Editing a nanobody against a SLOG family protein

The target was a SLOG family protein from Anaerostipes, possibly a single domain of it: MNHYVIIVSGGRDFKNEELLRRGLDQLLIKRNIMSFEFVSGRASGVDTLTEKYCKERNFKFTPFTIKRNRYGATAESIRSKQMVDYAKENGDRQILVAFWDGKSTRVDRFIAIANKMNFLVEKIIS

The starting nanobody, numbered sequentially rather than by an antibody scheme, was: EVQLVESGGGLVQPGGSLRLSCAASGFTFKFYVTAWFRQAPGKEREGVSGIISALGLTYYADSVKGRFTISSDNAKNTVYLQMNSLRPEDTAVYYCARVTKVGGYIDRSSEYDYWGKGTLVTVSS

Co-folded model of the target and the binder:
Amino acid sequence: MNHYVIIVSGGRDFKNEELLRRGLDQLLIKRNIMSFEFVSGRASGVDTLTEKYCKERNFKFTPFTIKRNRYGATAESIRSKQMVDYAKENGDRQILVAFWDGKSTRVDRFIAIANKMNFLVEKIIS
Amino acid sequence: EVQLVESGGGLVQPGGSLRLSCAASGFTFKFYVTAWFRQAPGKEREGVSGIISALGLTYYADSVKGRFTISSDNAKNTVYLQMNSLRPEDTAVYYCARVTKVGGYIDRSSEYDYWGKGTLVTVSS
């Protein structure tokens, strides 16, 4: 059985909890994913809603916090790399789910990293 | 307290059918995976089937796919295993178990924190 590590990324102002819940449920159902864990940051918006979604369902979840005091301007890139490294080390398969407005360059850069690492990318237009 | 009670085991001829039940209590049933494991004499315990109740997603071991069907009745906090086309190699004690967290390696016994006492299934002429 393959274990999936699913990174969830999106905007800090994202508020559509029902879209997130439905999108993540349908990802698991559509792909018949039985062995999985979720990974996100701890920012507002998508990250916070992902953590809430996982708590409501008793799902395995690992957060990654931005350490701006330690890394300054590169802290977000380092967190993204930490999440990617975690997914490579802990999963047989990797998925990035991006709740993307089509405009955010931060989410677009994360998608580019995931594609370079041969992660499956699921974009959910928000 | 968390309890899992298996029933429905018995003696059946090859090609026959049995339905196992696992009655659960002491936890919020829909927030967990409930799974069936089996152990034949002298062999290691192996995963048979599991269900993620919140999503209705099911897992089957390759050796039972197409023959066994797992289902749940959330109103009764009960999981069922319908076993059809039974073979002598299906002879084992069948255990019901509950995961610690949903999403781990659900076919591994180490992911499960509560276990029933088991019900014996014997498939023999």

All structures and effects described here were computed, and none was confirmed by experiment.

Round 1. Changing leucine 57 to phenylalanine in the binder's CDR2 made the modelled interaction much weaker. The leucine had rested against a hydrophobic patch formed by the target's Leu28, Ile29 and Met34, whereas the variant could not be placed reliably. A rigid ring was probably too bulky for that space.

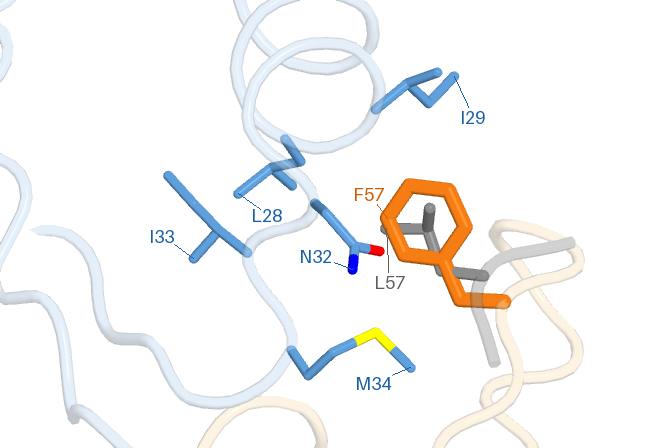
Binder leucine 57 to phenylalanine near target Leu28, Ile29, Asn32, Ile33 and Met34, with the old side chain gray, the new one orange and target residues blue. Only one of the repeated predictions is pictured each time, with dashes for its possible hydrogen bonds; only those that persist from model to model count as bonds in the text.

Round 2. Glycine 103 to proline, in CDR3, was predicted to diminish binding. The glycine had formed a main-chain hydrogen bond with the target's Phe36; proline, which has no amide hydrogen, only grazed the target's Ser35. Binder Gly104 found a bond to target His3, but binder Lys101 and Val102 lost theirs to target Asn58 and Lys60, respectively, suggesting a distorted loop.

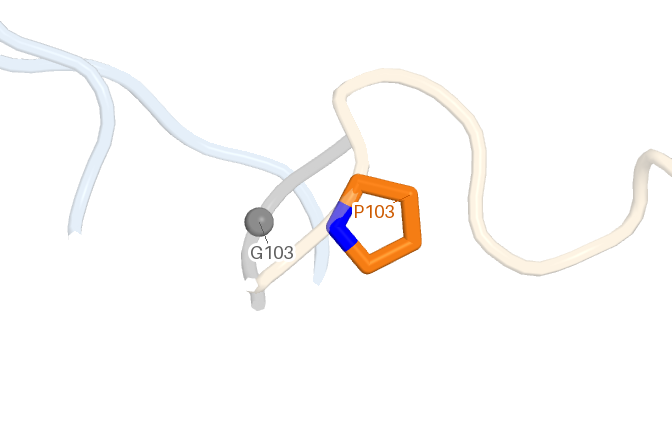
Binder glycine 103 to proline, with the old binder superimposed on the new pose and no target residue near enough to draw.

Round 3. With isoleucine 52 to proline in CDR2, the modelled interaction became far weaker. Both residues lay against the target's Met34, and CDR3 even added contacts with target Lys60 and Phe36, so the contacts did not explain the loss. Proline may have strained the backbone at the base of CDR2.

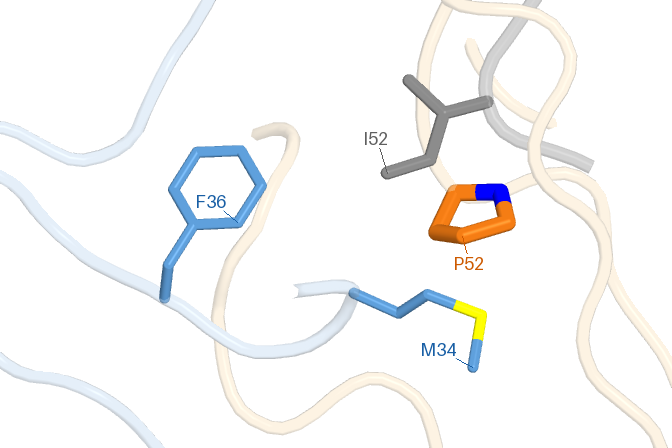
Binder isoleucine 52 to proline, beside target Met34 and Phe36.

Round 4. Replacing glycine 103 with leucine weakened the modelled interaction. The leucine touched the target's Phe59 and bonded through its backbone to target Asn58 and Lys60, while binder Gly104 took over the bond to target Phe36. Despite further packing nearby, binder Lys101 lost its bond to Asn58. As with proline, the loop seemed to accommodate a side chain here only by rearranging unfavorably.

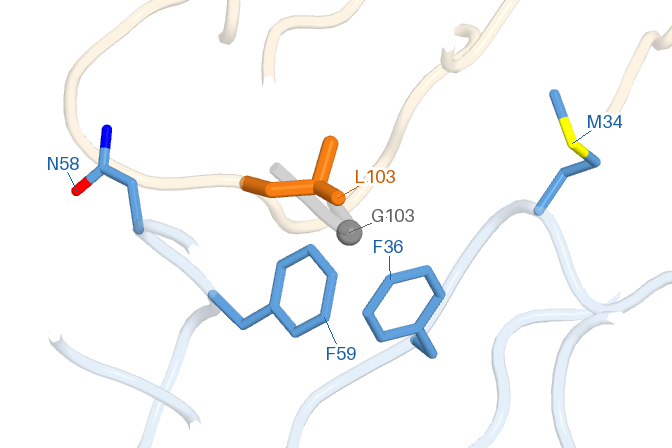
Binder glycine 103 to leucine, with target Met34, Phe36, Asn58 and Phe59.

Round 5. Predicted binding fell sharply when leucine 55, in CDR2, became glutamine. The leucine had leaned on Asp25 and Leu28 in a target helix, and without it no dependable pose emerged. A polar amide was presumably a poor substitute for that nonpolar packing.

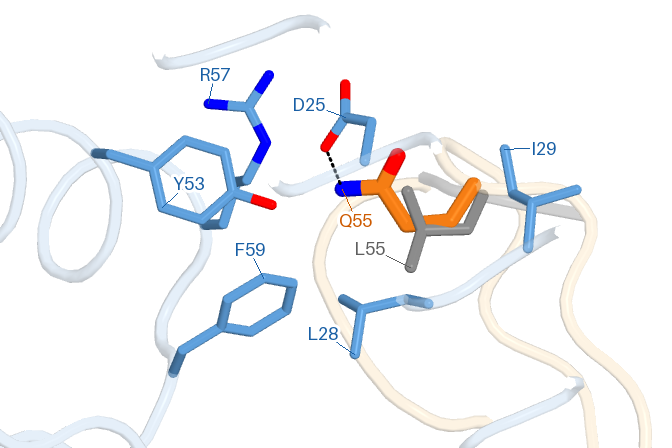
Binder leucine 55 to glutamine, among target Asp25, Leu28, Ile29, Tyr53, Arg57 and Phe59.

Round 6. Tyrosine 59 to methionine, also in CDR2, gave a weaker modelled interaction. The tyrosine had spanned the target's Met1 and Met34, but its replacement reached only Met34. Binder Tyr105 picked up contacts, including target Met1, while CDR3 lost hydrogen bonds to target Asn58, Lys60 and Phe36. The broad ring may have helped hold the whole binder in position.

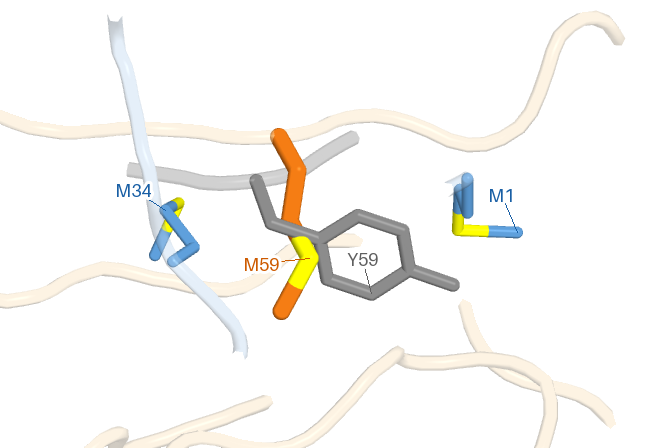
Binder tyrosine 59 to methionine, next to target Met1 and Met34.

Round 7. Exchanging lysine 101 for asparagine in CDR3 left predicted binding essentially unchanged. The lysine had packed against and hydrogen-bonded to the target's Asn58, whereas the asparagine merely brushed target Asn58 and Lys60. The bond from binder Gly103 to target Phe36 also disappeared, so neither bond looked essential. Lysine stayed.

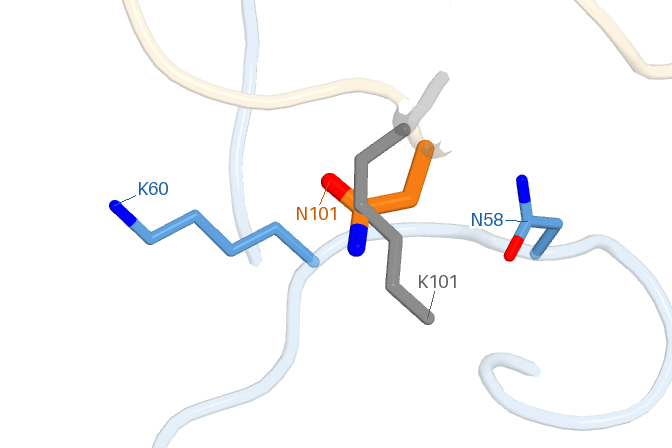
Binder lysine 101 to asparagine, alongside target Asn58 and Lys60.

Round 8. Leucine 57 to methionine made no appreciable difference to the modelled interaction. Methionine kept the leucine's contacts with target Leu28, Ile29 and Met34 and extended to Asn32 and Ile33. A flexible hydrophobic chain apparently fitted where a ring had not, but the extra reach earned nothing, and leucine was retained.

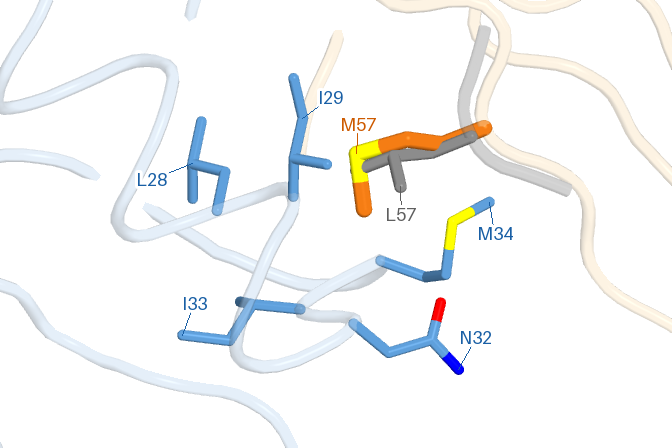
Binder leucine 57 to methionine, with target Leu28, Ile29, Asn32, Ile33 and Met34.

Round 9. Turning leucine 55 into lysine was predicted to diminish binding severely. No trustworthy pose remained to replace the leucine's packing on target Asp25 and Leu28. Although lysine could in principle pair with the aspartate, this result and the glutamine one together suggested that the site needed a hydrophobic side chain.

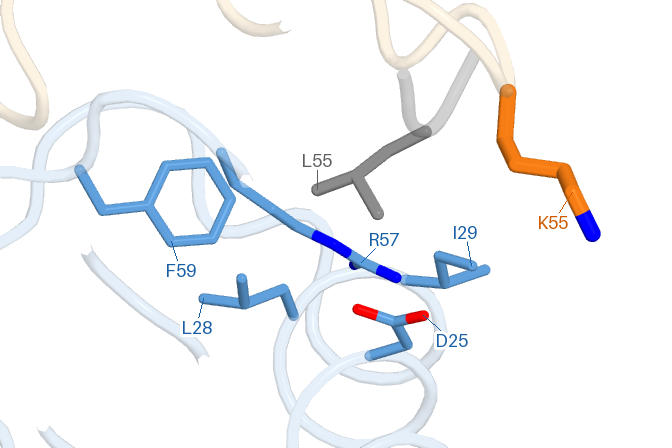
Binder leucine 55 to lysine, with the variant superimposed on the earlier design's pose near target Asp25, Leu28, Ile29, Arg57 and Phe59.

Round 10. Threonine 100 to phenylalanine, in CDR3, made the modelled interaction much stronger, and this variant became the working design. Both residues bonded to the target's Asn58 through their backbone, and the ring made no contact of its own. Elsewhere, binder Tyr105 gained packing and a hydrogen bond with target Asp92, and binder Lys101 settled against target Lys60, while the Lys101 bond to Asn58 and the binder Gly103 bond to target Phe36 were lost. The benefit was probably indirect, through a reshaped loop.

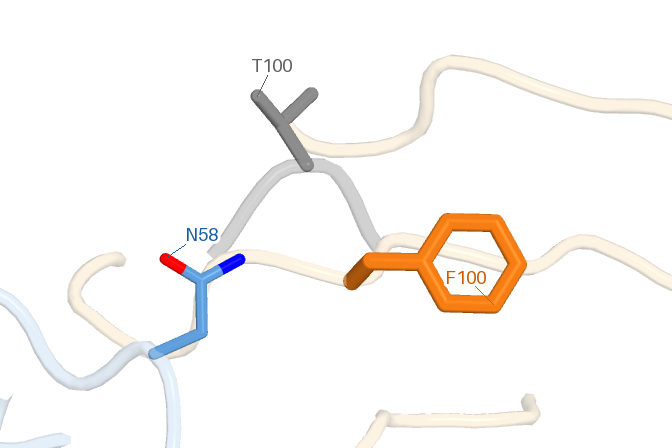
Binder threonine 100 to phenylalanine near target Asn58, with the old binder superimposed on the new pose.

Round 11. The modelled interaction weakened when phenylalanine 31, in CDR1, was changed to leucine. In the working design the ring lay against the target's Arg57 and Phe59, but leucine held no consistent contact. New packing between binder Leu55 and target Leu28 did not compensate. Leucine likely lacked the reach and flat face that suit arginine and aromatic neighbors.

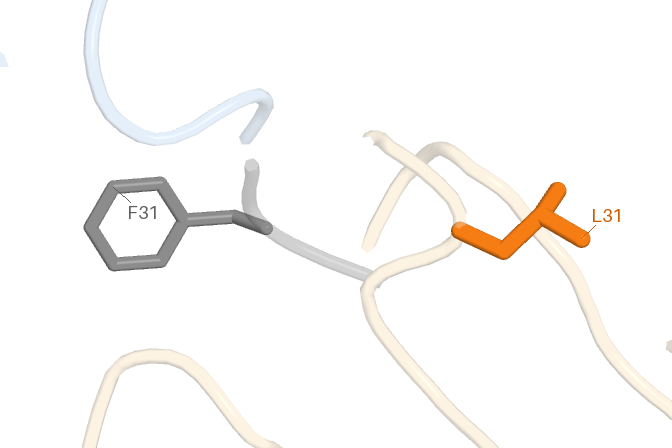
Binder phenylalanine 31 to leucine, with the old binder superimposed on the new pose and no target residue within drawing range.

Round 12. Isoleucine 52 to methionine was predicted to boost binding, and it joined Phe100 in the working design. Isoleucine had touched the target's Met34; methionine instead reached target Phe36 and Phe59. Binder Val33 now covered Met34, and binder Phe29 met target Arg57 and Asn58, though binder Lys101 left target Lys60. The longer, flexible, sulfur-containing chain plausibly nestled better against the aromatic rings.

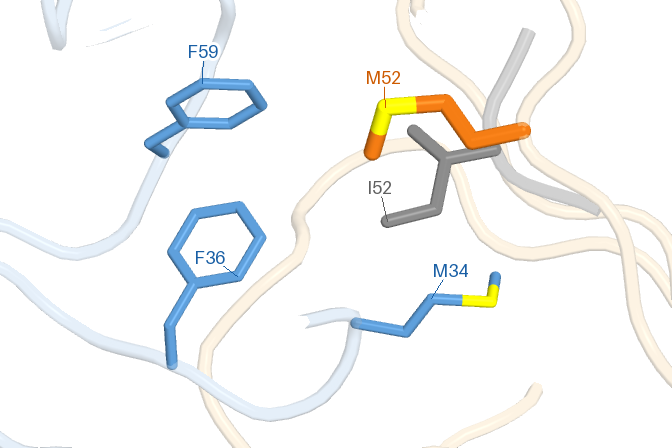
Binder isoleucine 52 to methionine, with target Met34, Phe36 and Phe59.

Round 13. Leucine 57 to phenylalanine, now applied to the updated working design, again made the modelled interaction far weaker. The leucine's fit against target Leu28, Ile29 and Met34 gave way to an uncertain pose. The edits at binder positions 52 and 100 had apparently made no room for a ring.

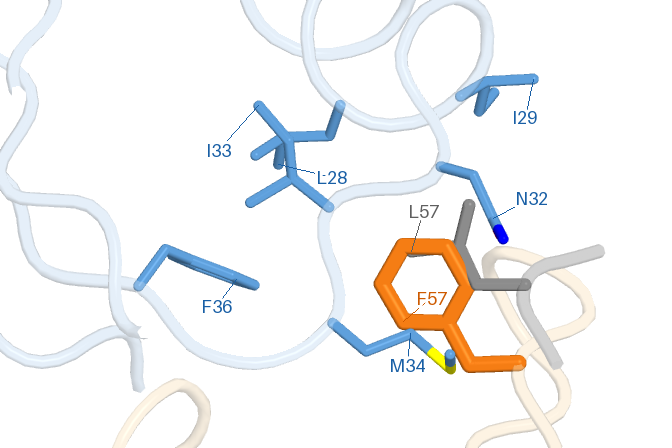
Binder leucine 57 to phenylalanine, among target Leu28, Ile29, Asn32, Ile33, Met34 and Phe36.

Round 14. After phenylalanine 100 to tyrosine, predicted binding stayed about level. The backbone bond to target Asn58 persisted and the hydroxyl found no partner on the target, as expected for a side chain outside the interface. Phenylalanine was kept.

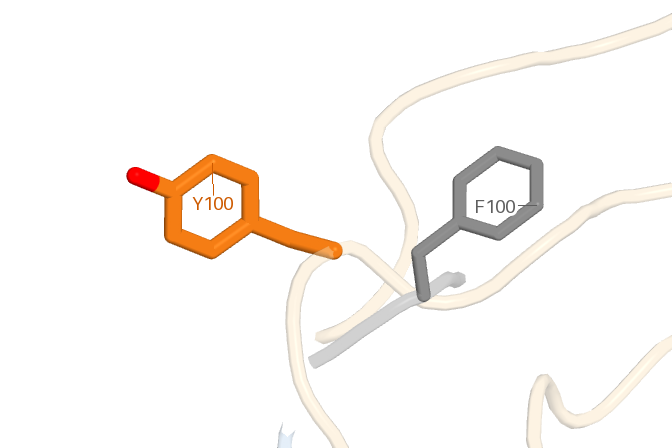
Binder phenylalanine 100 to tyrosine, with the old binder superimposed on the new pose and no target residue close enough to show.

Round 15. Phenylalanine 100 to aspartate left the modelled interaction much as it was. The backbone still bonded to target Asn58, although binder Phe29 lost touch with target Arg57, and the edit was not carried forward. Since a small charged residue served about as well as either ring, the gain in round 10 may have come from removing threonine, whose branching next to the backbone restricts a loop's shape.

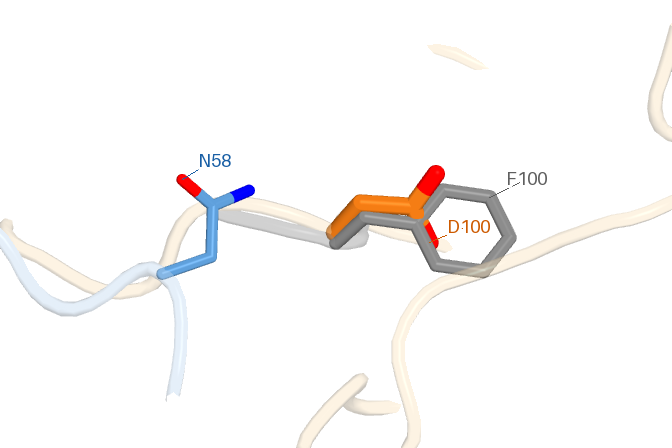
Binder phenylalanine 100 to aspartate, beside target Asn58.

The best design overall carried threonine 100 to phenylalanine and isoleucine 52 to methionine. It had a confidently modelled interface and was predicted to bind far more strongly than the starting nanobody.

Its sequence was: EVQLVESGGGLVQPGGSLRLSCAASGFTFKFYVTAWFRQAPGKEREGVSGIMSALGLTYYADSVKGRFTISSDNAKNTVYLQMNSLRPEDTAVYYCARVFKVGGYIDRSSEYDYWGKGTLVTVSS

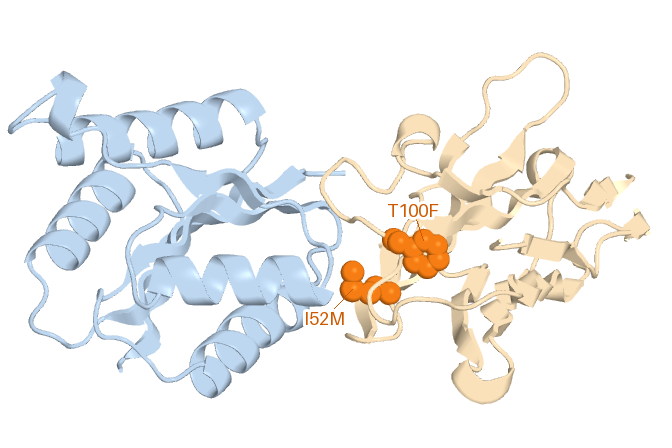
The whole final complex, with the target pale blue, the binder pale orange and the side chains that differ from the start as orange spheres.

For this target, the predictions favored well-fitted hydrophobic side chains in CDR2: leucine at binder position 55 against the helix bearing Asp25 and Ile29, leucine or methionine at 57 on target Leu28, Ile29 and Met34, methionine at 52 against target Phe36 and Phe59, and tyrosine at 59 across target Met1 and Met34. In CDR1 they preferred phenylalanine at 31, against target Arg57 and Phe59.

CDR3 contributed largely through its backbone, with binder residues 100, 102 and 104 bonding to target Asn58, Lys60 and Ser35, while binder Tyr105 engaged target Asp92. The predictions favored glycine at 103, accepted lysine or asparagine at 101, and supported phenylalanine, tyrosine or aspartate over threonine at 100. They argued most strongly against a polar or charged residue at binder position 55, phenylalanine at 57 and proline at 52, and additional contacts alone were no guarantee of stronger predicted binding.